# Nanobody substitutions against 30S ribosomal protein S9

Our target was 30S ribosomal protein S9 from Candidatus Tremblaya phenacola.

Target sequence: MDIWYYGTGRRKRSTARVFIRESVKNVMLVNGILLNTYFTNHKHIDMLHQLIHQLDTKRSFLLKATVKGGGKCGQIASIRLGLSRALVKISSSFKQPLAKQGFLTRDPREVERKKCGLHKARKQKQFSKR

Starting nanobody, numbered sequentially along the chain: EVQLVESGGGLVQPGGSLRLSCAASGRTFSILYMAWFRQAPGQEREFVAGISVDTGKTLYADSVRGRFTNSRDNSKNTLYLQMNSLRAEDTAVYYCAASVWATSTSNLGGIYYDYWGQGTLVTVSS

This is the structural model for those sequences.
């Protein structure tokens, strides 16, 4: 597979360009580094993996995202939108599940508030994340 | 797709030993990391031990280091957890998990695991 599928996403000040292709290895990179190195909040990490896992468990994917601007919450939302748009280009059958969850629109307020969970940052895992 | 099935749980007295097994089936060639987690009633699930399939490198939670041994039989696609010197606080449902994503190995407790087993209950009781 030599073809990359593109999607872009924007949330507040954050802009993401997401490239995905079928690959022999499952890898997610954000700004050139591994996803779990770039984001420390495991809910952000899990959300992107689960998005692909719910759609396709038979193929391996290489995901490269470039993100700039905003904070980590805005950046993850922009990546999610860009990834969802790119996935729809891979297979039209992915569109309905993604649309149903609101992952093809720019208004993720309900999901973003629940996923970001601000008041847990000081108690335990948010500082050490291991 | 990968399926994980744990076995080996049971009732054991403090100071005793137990060996858990996790048999993997399906697309096992795609598995890059495997781990044991446990969950006691009313508590969050916690990392116990993890292993990198390609290197055999293992990591342990501080609470089990020196008492538990994580190992894998690559020919059988089976992960084992040998639990020695068991204590009451080790009582929990133990879960096997597998990840198919390349990631940093410095924190195998904080990575995404795609597949989970049903769990096996370990009770340590006098």
């Amino acid at each position: 597979m030599d073809i990359w599928y593109y999607g872009t996403g924007r949330r507040k000040r954050s802009t993401a360009r997401v490239f995905i292709r079928e690959s022999v290895k499952n890898v997610m990179l954000v700004n050139g580094i591994l996803l779990n190195t770039y984001f420390t909040n495991h809910k952000h990490i899990d959300m992107l993996h689960q998005l692909i896992h719910q759609l396709d468990t038979k193929r391996s994917f290489l995901l490269k995202a470039t993100v700039k601007g905003g904070g980590k919450c805005g950046q993850i939302a922009s990546i999610r939108l860009g990834l969802s748009r790119a996935l729809v280009k891979i297979s039209s059958s992915f569109k309905q599940p993604l649309a149903k969850q609101g992952f093809l629109t720019r208004d993720p307020r309900e999901v973003e508030r629940k996923k970001c969970g601000l008041h847990k940052a000081r108690k335990q895992k948010q500082f050490s994340k291991r | 797709e990968v399926q994980l099935v744990e076995s080996g749980g049971g009732l054991v007295q403090p100071g005793g030993s137990l060996r858990l097994s996790c048999a993997a089936s399906g697309r096992t060639f795609s598995i890059l990391y495997m781990a044991w987690f446990r969950q006691a009633p009313g508590q969050e699930r916690e990392f116990v031990a993890g292993i990198s399939v390609d290197t055999g490198k293992t990591l342990y939670a501080d609470s089990v280091r020196g008492r538990f041994t994580n190992s894998r039989d690559n020919s059988k696609n089976t992960l084992y957890l040998q639990m020695n010197s068991l204590r009451a606080e080790d009582t929990a449902v133990y879960y096997c998990a597998a990840s198919v994503w390349a990631t940093s190995t410095s924190n195998l407790g904080g990575i995404y695991y795609d597949y989970w087993g049903q769990g096996t209950l370990v009770t340590v009781s006098s």

Every structure and binding outcome here was computed, and none was tested by experiment.

## Serine in place of Thr103

We began in the binder's CDR3 loop with serine in place of Thr103, and predicted affinity was much higher. Threonine had hydrogen-bonded to the target's Asn36, whereas serine only grazed Asn36 and Leu34. Those contacts don't explain the gain, though shedding a methyl group may have let the loop settle better. This became the baseline.

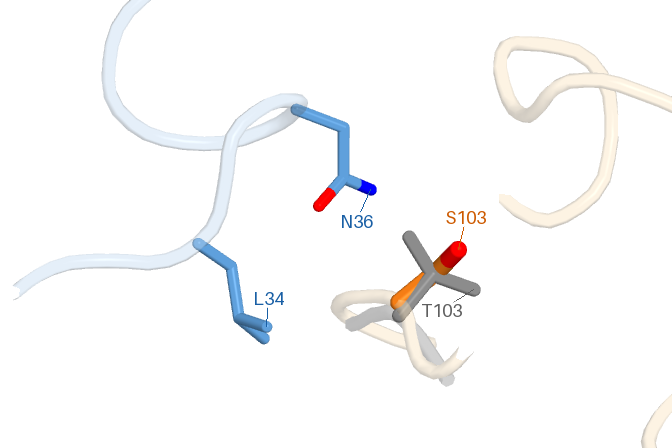
Serine in place of Thr103 near Leu34 and Asn36, with the old side chain gray, the new one orange and target residues blue. Only one of the repeated predictions is pictured each time, with dashes for its possible hydrogen bonds; the description keeps to bonds found in a majority of the models.

## Leucine in place of Tyr112, serine in place of Tyr115

With leucine at 112 and serine at 115, the modelled interface deteriorated badly. Tyr112 had rested against the target's Asp46, His49 and Gln50, and Tyr115 against its His53. Without those rings, no reliable binding arrangement emerged. Lost aromatic packing is a plausible cause, but we couldn't apportion the blame.

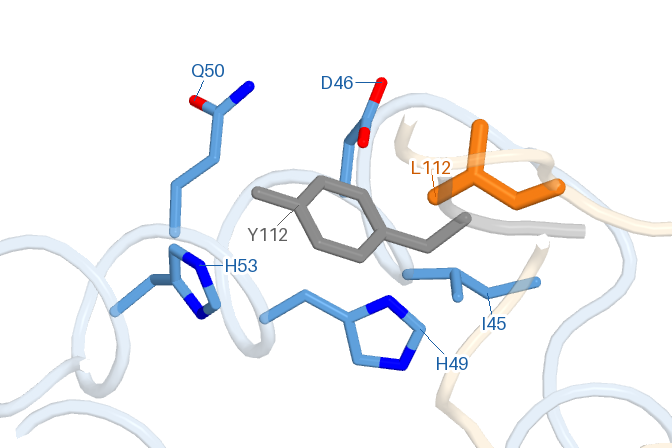
Leucine in place of Tyr112, with target Ile45, Asp46, His49, Gln50 and His53.

## Alanine in place of Gly110

Alanine at 110 gave far lower predicted affinity. Glycine's backbone had hydrogen-bonded to the target's His42, and now the nanobody couldn't be placed with confidence. Why would one methyl group matter? Perhaps there was no room, or the loop needed a bend that glycine adopts most easily.

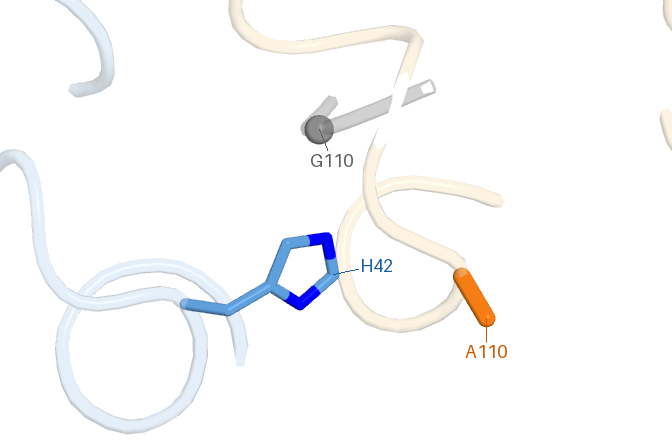
Alanine in place of Gly110, overlaid on the baseline pose beside target His42.

## Methionine in place of Ile111, leucine in place of Tyr112

Next came methionine at 111 with leucine at 112, and the modelled interface deteriorated sharply. No dependable pose remained. Ile111 had merely brushed the target's Asn36, while Tyr112 had lain across three helix residues. That made the missing tyrosine our likelier suspect, although this trial didn't isolate it.

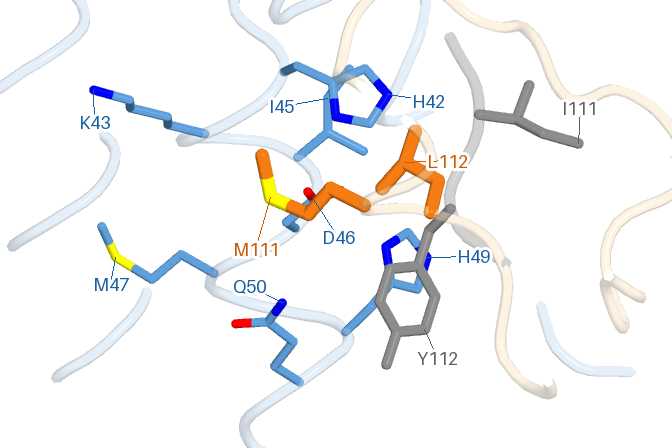
Methionine in place of Ile111 and leucine in place of Tyr112, overlaid on the baseline pose near target His42, Asp46, His49 and Gln50.

## Leucine in place of Trp101, valine in place of Ala102

Pairing leucine at 101 with valine at 102 left predicted affinity much lower. Trp101 had spanned the target's Asn26, Val27, Met28, His49 and Ile52. Ala102 had touched Val27 and shared a backbone hydrogen bond with Asn26. The variant had no trustworthy pose, possibly because leucine couldn't cover that broad, partly hydrophobic patch.

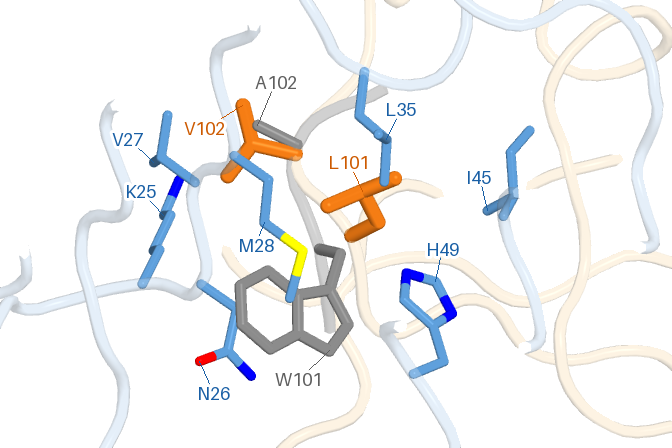
Leucine in place of Trp101 and valine in place of Ala102, near target Lys25, Asn26, Val27, Met28 and His49.

## Threonine in place of Ser103, leucine in place of Gly110

When threonine returned to 103 alongside leucine at 110, the modelled interface deteriorated severely. Ser103's light contacts and Gly110's bond to the target's His42 gave way to an uncertain placement. Threonine had already done worse than serine, and leucine probably aggravated whatever had troubled alanine at 110.

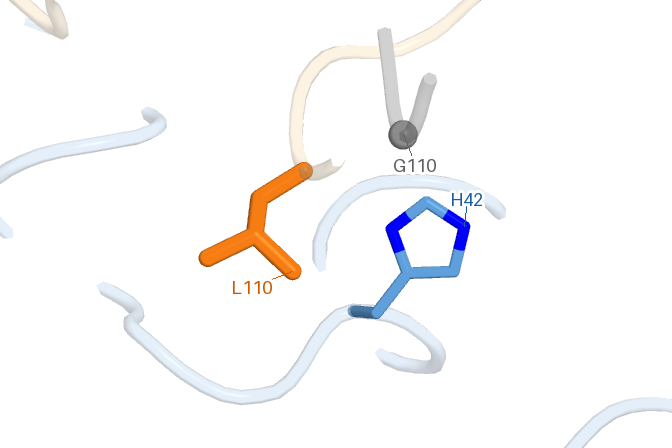
Leucine in place of Gly110, beside target His42.

## Proline in place of Gly110, leucine in place of Tyr115

Predicted affinity was far lower with proline at 110 and leucine at 115. Both residues had contacted target histidines, Gly110 at His42 and Tyr115 at His53, and no convincing complex formed afterwards. Proline stiffens the backbone and lacks an amide hydrogen, while leucine offers no flat ring. Either could have hurt.

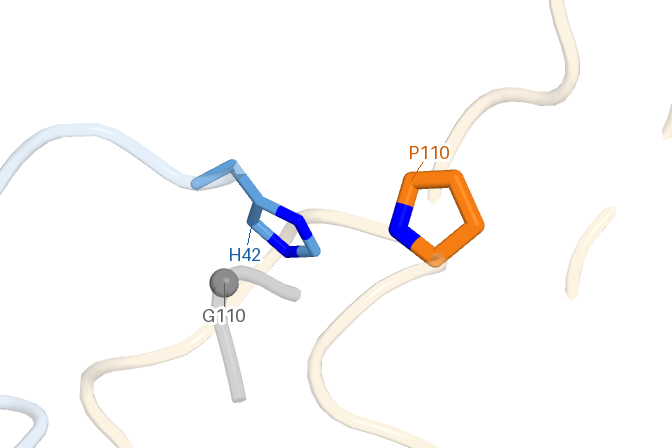
Proline in place of Gly110, overlaid on the baseline pose beside target His42.

## Threonine in place of Val100, valine in place of Ala102

With threonine at 100 and valine at 102, the modelled interface improved. Val100 had bonded to the target's Asn26 through its backbone. Threonine, similar in shape but carrying a hydroxyl, also hydrogen-bonded there. Val102 kept alanine's backbone bond and Val27 contact, and additionally reached the target's Lys25.

Either substitution may have helped, and both entered the baseline. Since valine fitted here, losing Trp101 looked the likelier cause of the earlier setback.

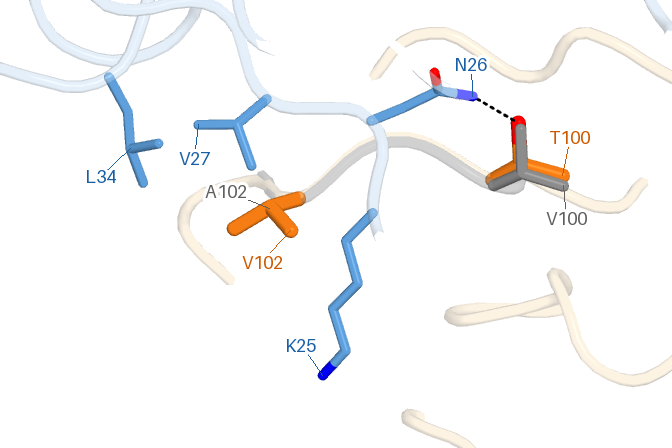
Threonine in place of Val100 and valine in place of Ala102, with target Lys25, Asn26, Val27 and Leu34.

## Glutamate in place of Ile111

Glutamate at 111 made predicted affinity much lower. Isoleucine had only skimmed the target's Asn36 and His42, so its contacts hardly explain why the pose became unreliable. A hydrophobic residue may have supported the loop, or a negative charge may have sat poorly near the target's Asp46.

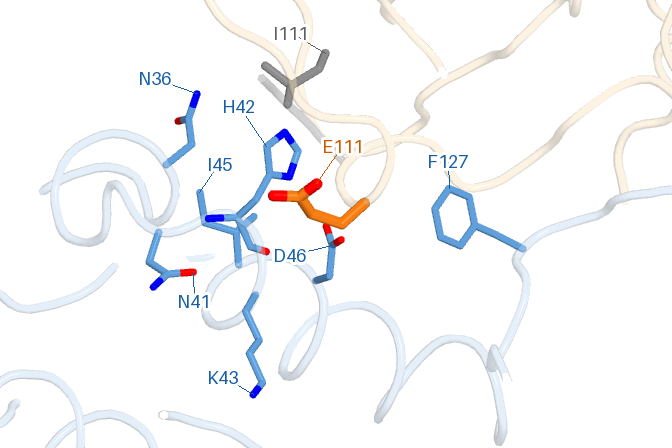
Glutamate in place of Ile111, overlaid on the baseline pose near target Asn36, His42, Lys43 and Asp46.

## Leucine in place of Thr100, glycine in place of Val102

The modelled interface deteriorated greatly with leucine at 100 and glycine at 102. Both baseline residues had hydrogen-bonded to the target's Asn26, and Val102 had nestled against Lys25 and Val27. The variant found no credible placement. Leucine might have crowded the site, while glycine removed a packing side chain and probably loosened the backbone.

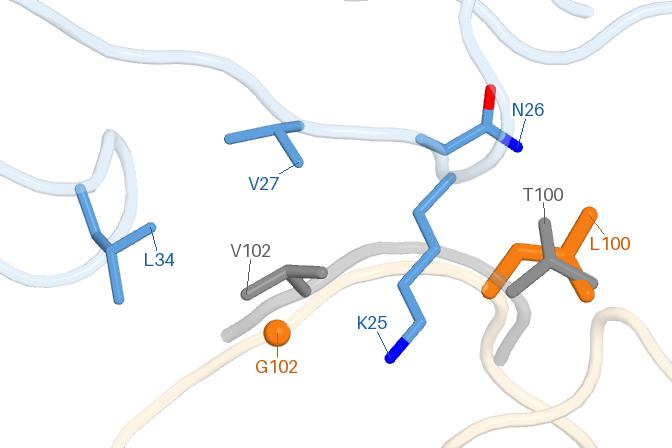
Leucine in place of Thr100 and glycine in place of Val102, overlaid on the baseline pose with target Lys25, Asn26, Val27 and Leu34.

## Glutamate in place of Ser104, leucine in place of Ile111

Glutamate at 104 together with leucine at 111 gave higher predicted affinity. Glu104 kept serine's backbone hydrogen bond to the target's Asn36. Leu111 still grazed Asn36 but no longer His42. These contacts don't account for the gain, and neither substitution can take sole credit. We carried both forward.

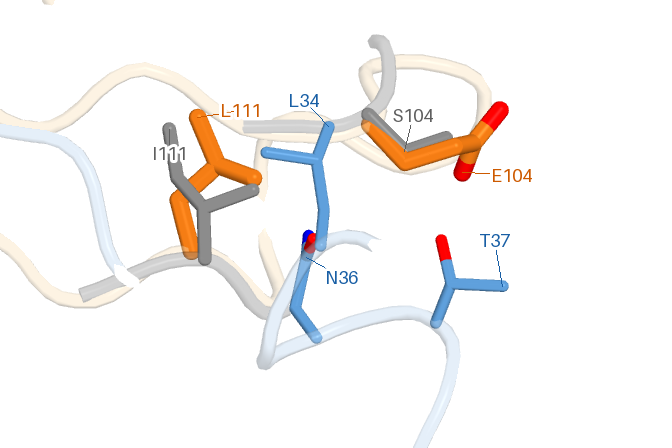
Glutamate in place of Ser104 and leucine in place of Ile111, with target Leu34, Asn36 and Thr37.

## Aspartate in place of Thr100, methionine in place of Glu104

On that baseline, aspartate at 100 and methionine at 104 made the modelled interface deteriorate markedly. Thr100 had bonded to the target's Asn26 and Glu104 to its Asn36, but the new pose was too uncertain to read. Aspartate added a charge and methionine removed one, and either might have unsettled the loop.

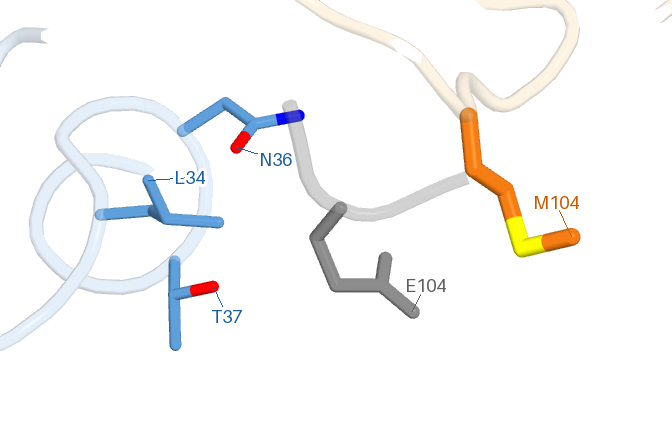
Methionine in place of Glu104, overlaid on the baseline pose with target Leu34, Asn36 and Thr37.

## Aspartate in place of Thr100, phenylalanine in place of Tyr115

Aspartate at 100, now with phenylalanine at 115, left predicted affinity far lower. The baseline's contacts with the target's Asn26 and His53 had no reliable counterpart. Phenylalanine preserved tyrosine's ring, so suspicion fell on the aspartate shared with the previous trial, though the missing hydroxyl could also have mattered.

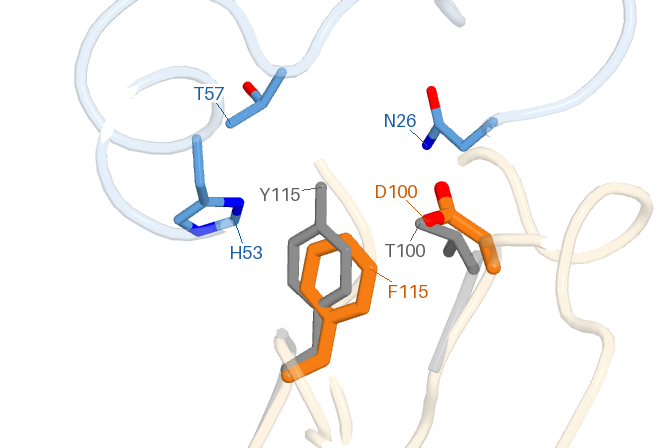
Aspartate in place of Thr100 and phenylalanine in place of Tyr115, overlaid on the baseline pose with target Asn26, His53 and Thr57.

## Arginine in place of Glu104

With arginine at 104, predicted affinity was much lower. Here we could read the contacts: the backbone bond to the target's Asn36 disappeared, and arginine leaned on its Leu34. The long, positive side chain may have pulled the loop out of position, or suited this lysine- and arginine-rich target poorly.

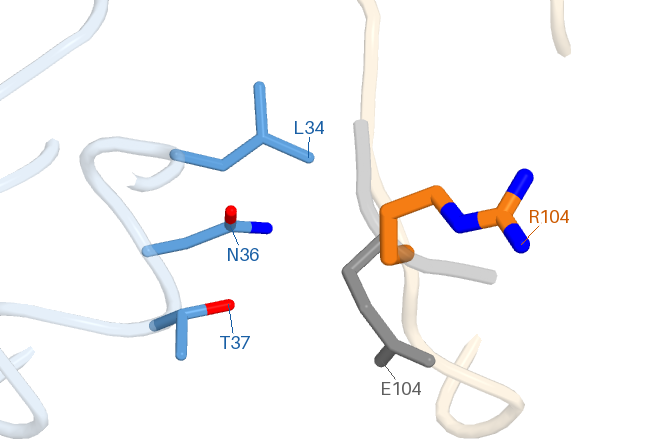
Arginine in place of Glu104, with target Leu34, Asn36 and Thr37.

## Threonine in place of Asp114, tryptophan in place of Tyr115

Threonine at 114 plus tryptophan at 115 caused the modelled interface to deteriorate heavily. Asp114 and Tyr115 had both pressed against the target's His53, and their replacements yielded no secure pose. The larger ring may not have fitted, or aspartate may have been a better partner for histidine.

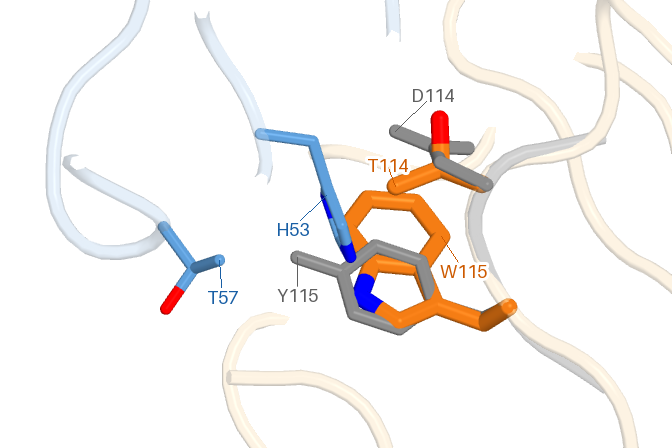
Threonine in place of Asp114 and tryptophan in place of Tyr115, overlaid on the baseline pose with target His53 and Thr57.

## What this target wants from a binder

The best design carried Thr100, Val102, Ser103, Glu104 and Leu111. Its interface was modelled with confidence, and its predicted affinity was far higher than at the start.

Final sequence: EVQLVESGGGLVQPGGSLRLSCAASGRTFSILYMAWFRQAPGQEREFVAGISVDTGKTLYADSVRGRFTNSRDNSKNTLYLQMNSLRAEDTAVYYCAASTWVSETSNLGGLYYDYWGQGTLVTVSS

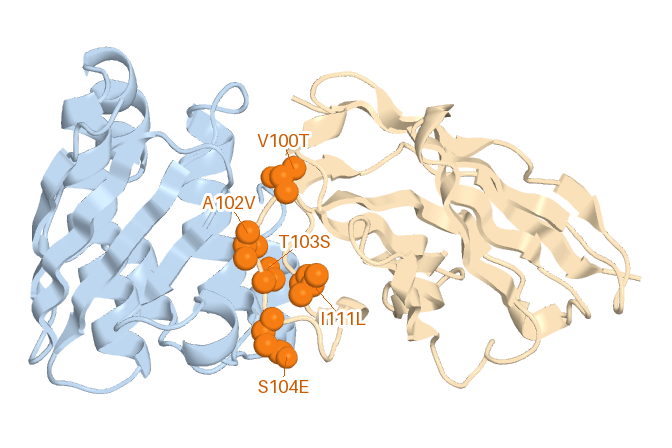
The whole final complex, with the target pale blue, the binder pale orange and the substituted side chains as orange spheres.

CDR3 carried most of the interface, while the binder's Glu1 and Arg27 met the target's Thr57 and Lys58. The predictions favored broad aromatic side chains: Trp101 across the target's Asn26 to Met28, His49 and Ile52, Tyr112 along its Asp46, His49 and Gln50, and Tyr115 with Asp114 against its His53. Around the target's Asn26, they favored compact, branched threonine at 100 and valine at 102. Elsewhere they preferred small serine at 103, leucine at 111, and backbone hydrogen bonds from Glu104 to the target's Asn36 and from Gly110 to its His42.

The clearest things to avoid, each tried alone, were even a methyl side chain at 110, glutamate at 111 and arginine at 104. Replacing the aromatics, or putting leucine or aspartate at 100, also fared badly in the predictions, but that evidence came only from paired substitutions.